Researcher: What is the target?

Modeller: It is KdsC, the 3-deoxy-D-manno-octulosonate 8-phosphate phosphatase of a Marinimicrobia bacterium.

Researcher: The target sequence is MIDKIKLIITDVDGILTDGSIYIGKDGDEYKKFNVLDGAAVKYAQFAKIQIAVISGRYSDATTSRMKELGLNELCFQGALNKIKPYEEIRSKLNLDHHEIAYIGDDLIDIPVLEKVGFPICSNDAHEYVKKISKFCTDSNGGEGVFREVVEFILKSQGRFEETLNSIKEQIYKK

The starting design, a helical minibinder of 81 residues, is SAVEAAGEEFLRELDAIGEKRSDRFKKQARAIVEDAIRDGETAEQLERQMQALYDYWPKSLGKRTEEKYFEFKAKLQALQQ

Modelled complex:
């Protein structure tokens, strides 16, 4: 199962963030992202694991962060029905459910979590989400949940050392 | 298969242990082992996944759970000969 994972889809609020939003004058929205998760995007990319993002809430902050990380082409926001973007991503990448891991924390994530081969939740996810997940991180949302998942998958696939060496080679070549 | 038999025995042994501190490990171990049996994974694949789970575990397991894990690991290693 885990050896077959080719795509990690992640929620944003409560996974890449702690779920908090700062709303400013004129409706500007600010979010706090964790740099540990940003680094993990590179780990996954070196291992040829694709990354997609599905958010129920639209936010320019999310757009900016995903563009910064090179994830904007597979970032879907404003989706109260997460099945729709999930199936769009799956069709675009030509993947089966068993090749996909999804990271969620709340009731809105359940329809996708019930379809994927490797449903994952954060430590502070809703009790019902934890019940249907095959893996629960030790980190709470915003504390490096995505990083923890990437490292676990790469280690489970026996690819963590290879990925680490590839990153070192890139850094050393500079 | 021998991997299936070892996995099923391990899960039965875990179910017999009443160590609350190990309940989360047991749940995650069950998911990994059941998937491995369904998918016909090799002893090497299953051992690698179980090692990742054990290394990931941030708190000490209950003594009885940990003993069964290492017994299971040894069985998987023997099947790789």
């Amino acid at each position: 199962m885990i050896d077959k994972i080719k795509l990690i889809i992640t929620d944003v609020d409560g996974i890449l963030t702690d779920g908090s939003i700062y709303i400013g004058k004129d409706g500007d929205e600010y979010k706090k992202f964790n740099v540990l998760d940003g680094a993990a995007v590179k780990y996954a990319q070196f291992a040829k694991i694709q990354i997609a993002v599905i958010s129920g809430r639209y936010s320019d902050a999310t757009t900016s962060r995903m563009k910064e990380l090179g994830l904007n082409e597979l970032c879907f926001q404003g989706a109260l029905n997460k099945i729709k973007p999930y199936e769009e991503i799956r069709s675009k990448l030509n993947l089966d459910h068993h090749e996909i891991a999804y990271i969620g924390d709340d009731l809105i994530d359940i329809p996708v979590l019930e379809k994927v081969g490797f449903p994952i939740c954060s430590n502070d996810a809703h009790e019902y989400v934890k019940k249907i997940s095959k893996f629960c991180t030790d980190s709470n949302g915003g504390e490096g949940v995505f990083r923890e998942v990437v490292e676990f998958i790469l280690k489970s696939q026996g690819r963590f050392e290879e990925t680490l060496n590839s990153i070192k080679e890139q850094i050393y070549k500079k | 298969s021998a991997v299936e038999a070892a996995g099923e025995e391990f899960l039965r042994e875990l179910d017999a242990i009443g160590e609350k501190r190990s309940d989360r490990f047991k749940k995650q171990a069950r998911a990994i082992v059941e998937d491995a049996i369904r998918d016909g994974e090799t002893a090497e694949q299953l051992e690698r996944q179980m090692q990742a789970l054990y290394d990931y575990w941030p708190k000490s397991l209950g003594k009885r759970t940990e003993e069964k894990y290492f017994e299971f690991k040894a069985k998987l290693q023997a099947l790789q000969q």

Where is the site?

Modeller: It spans the target's N-terminus, M1 to D3, the stretch from K130 to S139 with its short strand, and the helix carrying E148, F152 and S156. All structures and binding changes here are computed, not measured, and reflect how a structure prediction model rates each variant's interface.

Researcher: What does A31→E + R48→N do to the starting binder?

Modeller: It ranks lower. The edits add an acid to the binder's second helix and take a positive charge from its third. Neither this variant nor the start is placed reliably on the target, so contacts cannot explain the difference.

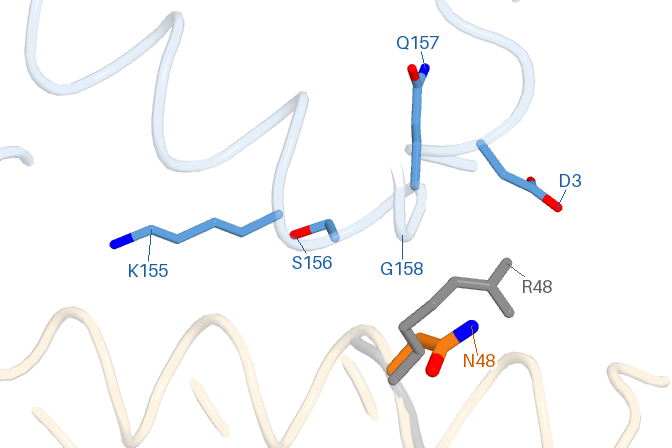
R48→N near target D3 and K155 to G158, with the old side chain gray, the new one orange and the target's residues blue. These views use one predicted model apiece and draw its polar contacts as dashes; the text counts only contacts that most of the models share.

Researcher: And I32→V + D39→E?

Modeller: Predicted binding is reduced. Both edits are conservative, shortening a hydrophobic side chain and lengthening an acid in the second helix. The binder's position stays uncertain.

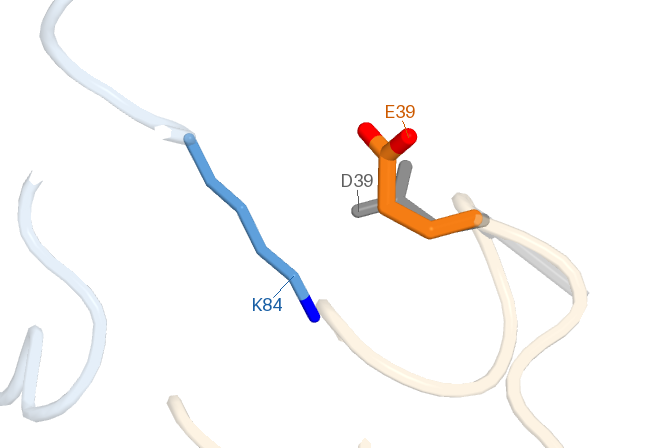
D39→E near target K84, with the old binder overlaid on the new pose.

Researcher: What about A52→D + L53→K?

Modeller: The predicted effect is negative. Neighbouring nonpolar residues in the third helix become charged, which generally makes a surface costlier to bury, though there is no dependable complex in which to check that.

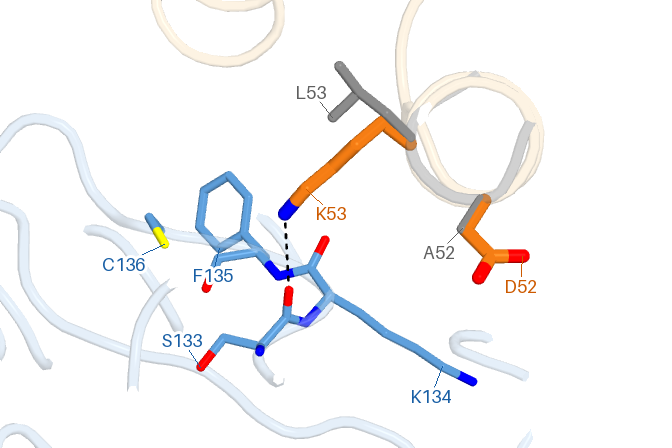
A52→D + L53→K near target S133 to C136, with the old binder overlaid on the new pose.

Researcher: How does E41→M + L53→V fare?

Modeller: Computed binding goes down. The loop between the second and third helices loses an acid, and position 53 gets a shorter residue that is less suited to helices. Docking remains too uncertain to blame either.

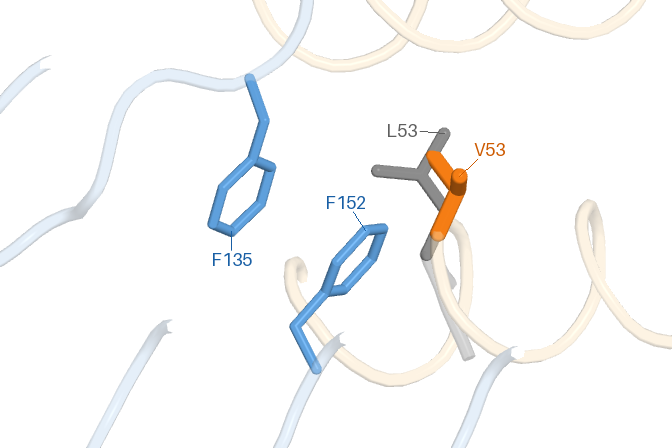
L53→V near target F135 and F152.

Researcher: And A31→R + Y56→F?

Modeller: That pair is predicted to be damaging. It puts a long, positive side chain in the second helix and removes a hydroxyl from the third. With no trustworthy pose to show why, the starting design remains the current lead.

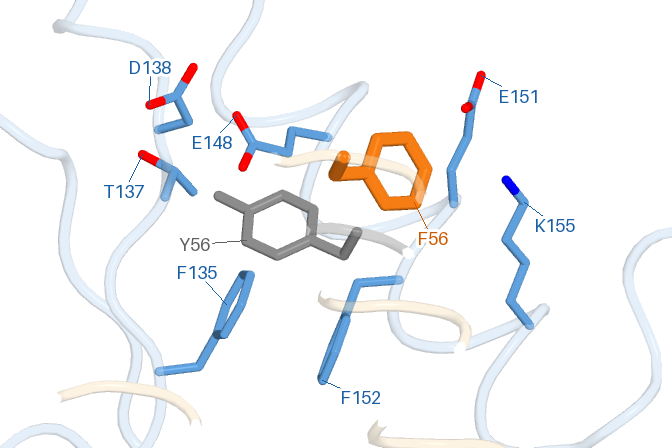
Y56→F near target F135, T137, D138, E148 and F152.

Researcher: What happens with Q28→S + F72→L?

Modeller: Predicted binding is improved, and the binder now takes up a defined position. Its S28 hydrogen-bonds to the backbone of target K134, while L72, in the fourth helix, makes no lasting contact with the target. A short polar side chain may let the second helix approach closely, but the leucine could also help through the fold. Both edits go into the current lead.

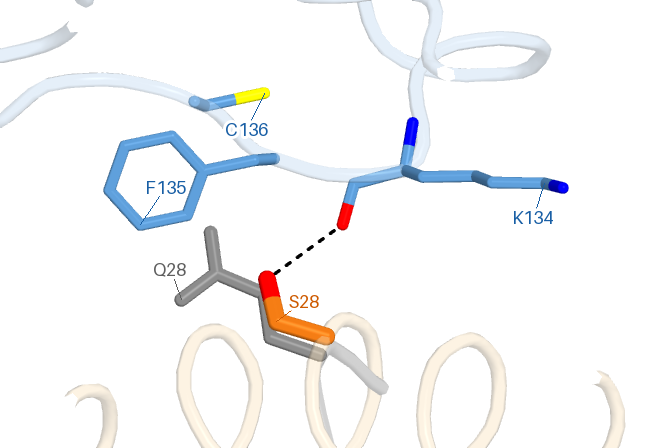
Q28→S near target K134, F135 and C136.

Researcher: From there, what about R48→L + A52→L?

Modeller: It ranks far lower, and the defined pose is lost. In the current lead, binder R48 forms a salt bridge with target D3 and lies against Q157 and G158, while A52 nestles against F152, K155 and S156. Leucine cannot pair with the acid and may be too bulky at 52, so either edit could be responsible.

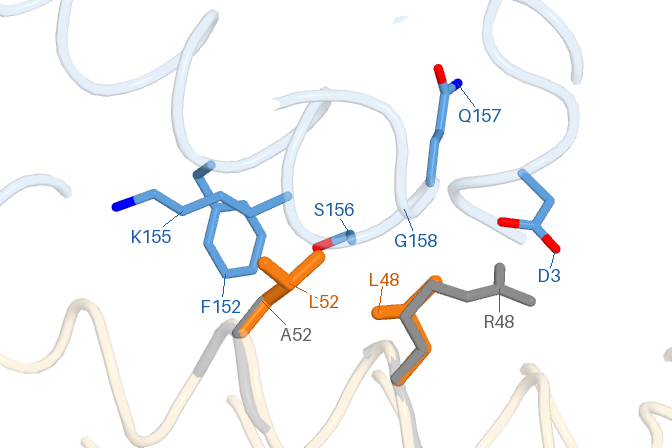
R48→L + A52→L overlaid on the earlier pose, near target D3, F152 and K155 to G158.

Researcher: What does Y56→I + P58→K give?

Modeller: Computed binding goes up sharply. Binder Y56 lay against target F135, T137, D138 and E148, hydrogen-bonding to E148 and the D138 backbone. I56 gives up those bonds for nonpolar contact with F135 and F152. Elsewhere, binder S28, Q49 and W57 gain contacts, while R24 loses its bonds to the backbone of target C136 and T137.

Neither residue at 58 steadily touches the target, but removing a proline may stabilize the third helix. This variant cannot separate the edits, and both join the current lead.

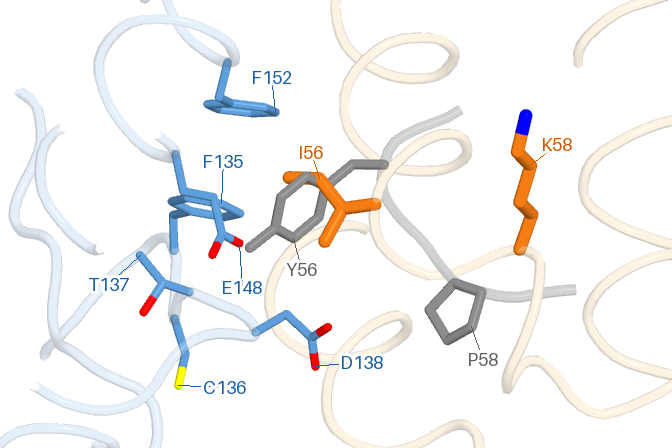
Y56→I + P58→K near target F135 to D138, E148 and F152.

Researcher: How about I32→V + E41→R?

Modeller: The predicted effect is strongly negative, and the binder no longer docks convincingly. Its I32 only grazed target F152, and E41 rested against M1. Reversing the loop's charge beside the target's N-terminus may be unfavorable, or the smaller valine may loosen the binder's own packing.

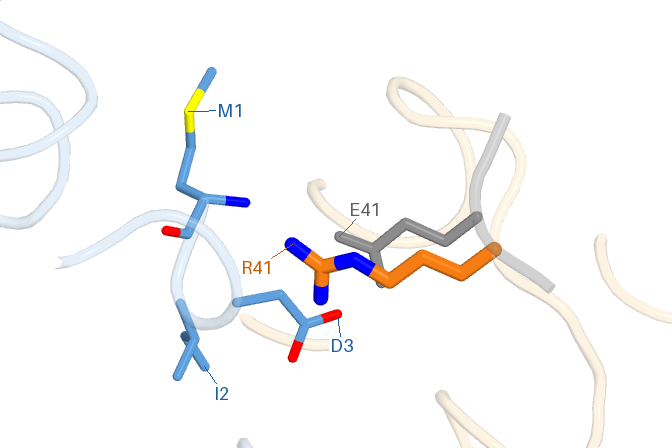
E41→R near target M1, I2 and D3.

Researcher: And A31→R + A52→G?

Modeller: Predicted binding is greatly reduced, with no reliable placement. Binder A31 sat against target K134, where arginine would bring bulk and a like charge. A52 touched target F152 and K155, and glycine removes that methyl group while making the helix more flexible. Either could plausibly upset a close fit.

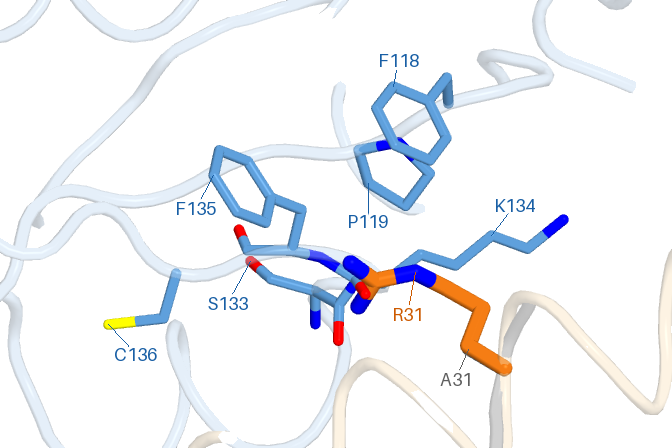
A31→R overlaid on the earlier pose, near target F118, P119 and S133 to C136.

Researcher: What does L53→S do alone?

Modeller: It ranks lower. Binder L53 lay against both target F135 and F152, whereas serine just brushes F152. A new contact between binder K27 and target C136 does not compensate. These aromatic rings appear to need a sizeable hydrophobic partner.

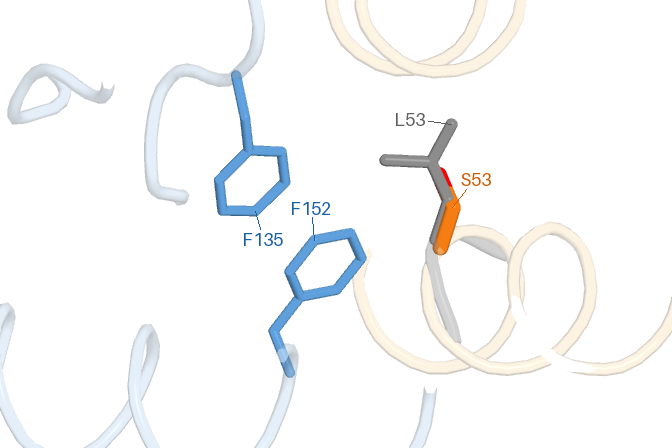
L53→S near target F135 and F152.

Researcher: What about I56→Y?

Modeller: It is predicted to be highly advantageous. Where isoleucine touched target F135 and F152, tyrosine covers F135, T137, D138 and E148 and restores the hydrogen bonds to E148 and the D138 backbone. Its ring and hydroxyl seem well matched to a patch that is partly nonpolar and partly acidic. Binder A52 also regains target S156, though S28 and Q49 each give up a contact.

This becomes the current lead. It differs from the Q28→S + F72→L design only by P58→K, so that edit accounts for the large predicted gain between them, presumably through the helix itself.

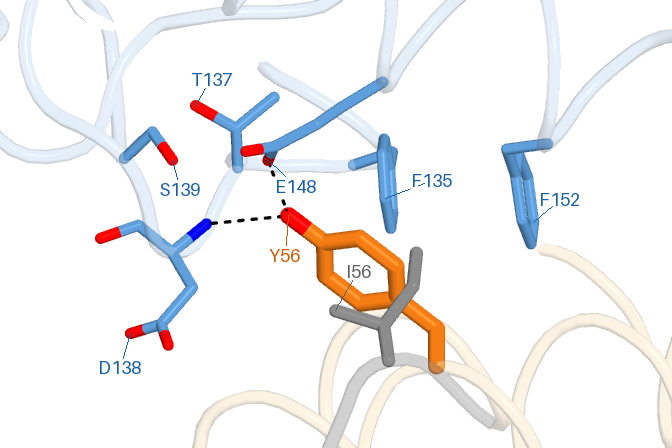
I56→Y near target F135, T137, D138, S139, E148 and F152.

Researcher: How does S28→D + R48→A fare?

Modeller: Computed binding drops steeply, and the pose becomes uncertain. Binder R48 paired with target D3, hydrogen-bonded to the S156 backbone and lay along S156 to G158, which alanine is too short and nonpolar to reproduce. Aspartate also puts a charge where S28 bonded to the target's K134 backbone. Their separate costs are unknown.

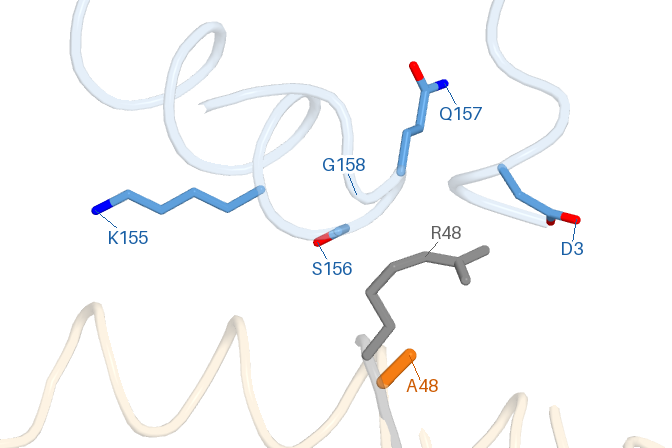
R48→A near target D3 and K155 to G158.

Researcher: And Q49→I + Y56→L?

Modeller: This variant ranks much lower. Binder I49 still touches target I2 and adds S156, but loses glutamine's hydrogen bond to the I2 backbone. L56 keeps contact with F135 and E148 without tyrosine's hydrogen bonds. Binder D39, E41 and Q45 also leave target M1, though D35 reaches it. Nonpolar contact seems a poor substitute for these polar links.

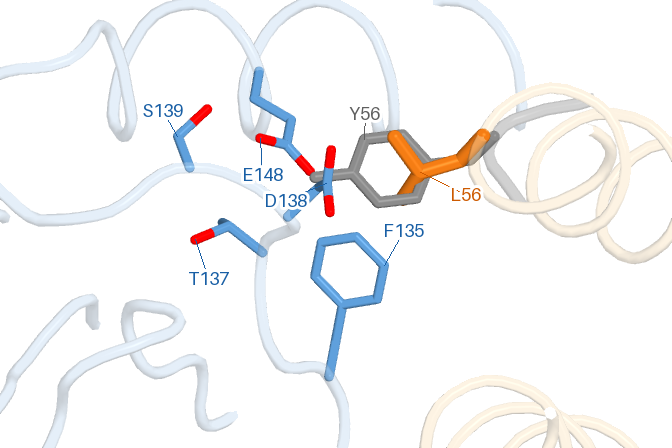
Y56→L near target F135, T137, D138, S139 and E148.

Researcher: What comes of E13→D + S60→R?

Modeller: The pair is predicted to be tolerated, ranking about the same. Position 13, in the binder's first helix, has no steady target contact with either acid. R60 reaches target D138 and forms a salt bridge that serine lacked. An exposed ion pair may add little, especially as binder R24 already pairs with D138 in the current lead, which is retained.

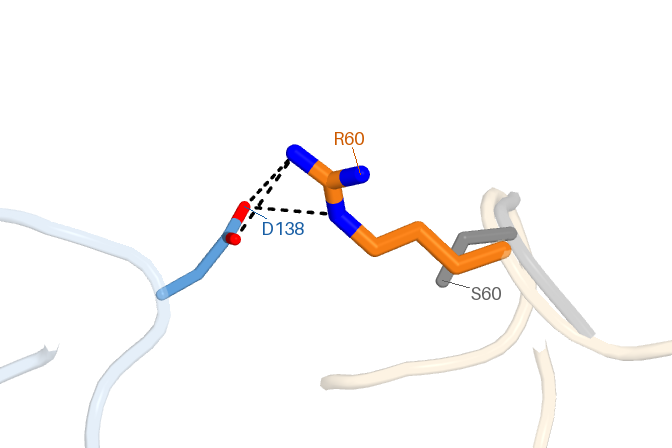
S60→R near target D138.

Researcher: What about E41→L + Q49→K?

Modeller: Predicted binding falls a long way. Binder L41 loses the contact with target M1, as does Q45. K49 trades glutamine's hold on target I2 for contact with S156 and a salt bridge to D3, while R48 loses its own bridge to D3. The lysine may simply displace the arginine, leaving the N-terminus less well held. A new bond from binder K27 to the target's K131 backbone does not offset this.

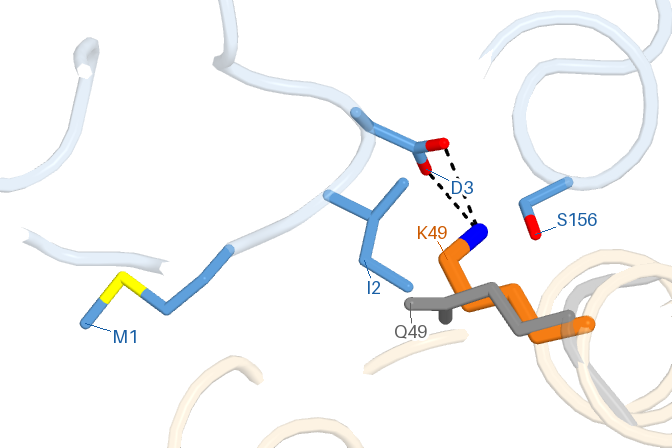
Q49→K near target M1, I2, D3 and S156.

Researcher: And R24→F + Q45→N?

Modeller: The predicted effect is negative. Binder F24 touches target C136 but lacks arginine's hydrogen bond to N123 and salt bridge with D138. The shorter N45 keeps its bond to target D3 but no longer reaches M1. Binder D39 and Q49 also lose contacts at the N-terminus, and E41 comes close to the like-charged D3. Both ends of the interface change, so the cause may lie at either.

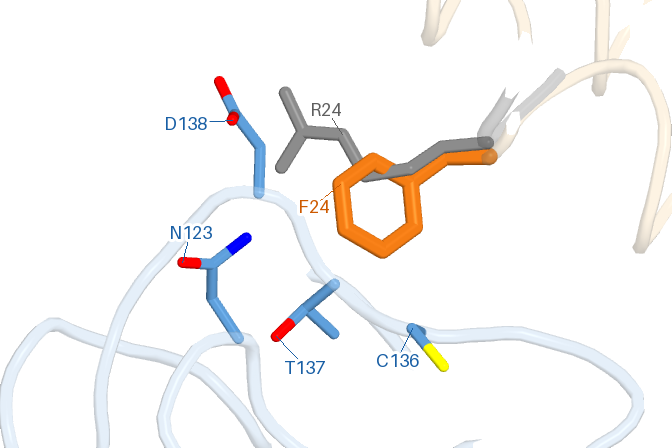
R24→F near target N123 and C136 to D138.

Researcher: What does R24→H + S28→V do?

Modeller: It is predicted to be very damaging, leaving no dependable pose. Histidine is shorter than arginine and mostly neutral, so it is unlikely to keep the links to target N123 and D138. Valine is branched and has no hydroxyl to offer the target's K134 backbone. Either loss could unseat the second helix.

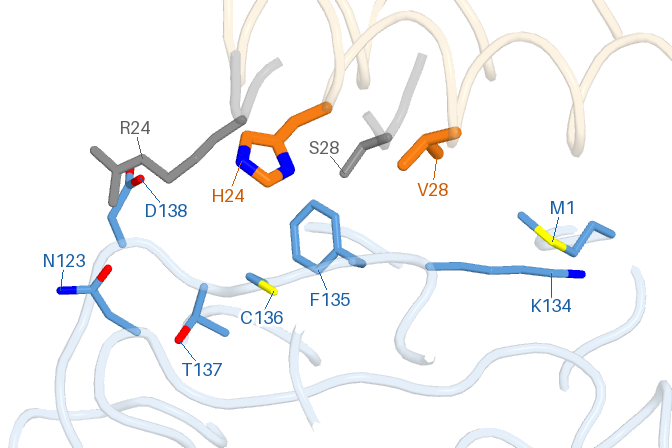
R24→H + S28→V near target M1, N123 and K134 to D138.

Researcher: Which design is best overall?

Modeller: The one carrying Q28→S + P58→K + F72→L, with tyrosine at 56. It ranks far above the start and has a confidently predicted interface. Its sequence is SAVEAAGEEFLRELDAIGEKRSDRFKKSARAIVEDAIRDGETAEQLERQMQALYDYWKKSLGKRTEEKYFELKAKLQALQQ

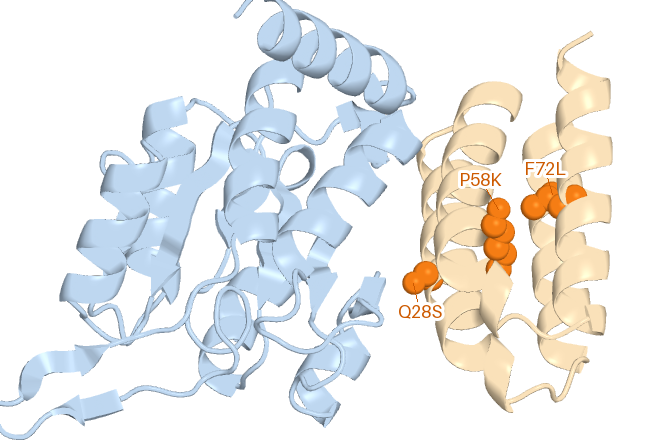
The whole final complex, with the target pale blue, the binder pale orange and side chains that differ from the start as orange spheres.

Researcher: So what does this target want from a binder?

Modeller: The predictions favor an interface built from the second and third helices. Single edits give the clearest evidence: tyrosine at 56, bonding to target E148 and the D138 backbone, a hydrophobic leucine at 53 against F135 and F152, and lysine in place of proline at 58.

The other preferences are inferred from paired edits. They point to arginines at 24 and 48 for target D138 and D3, a small, neutral hydrogen-bonding residue at 28, and alanines at 31 and 52 where the surfaces meet closely. Binder E41, Q45 and Q49 hold the target's N-terminus. In the final model, binder K27 also bonds to the backbone of target K130 and S133, and D35 pairs with K134.

The predictions argue against crowding the small positions, replacing the polar anchors with aliphatic side chains, or making 53 polar. Extra salt bridges to acids that already have a partner bring no predicted gain in these variants.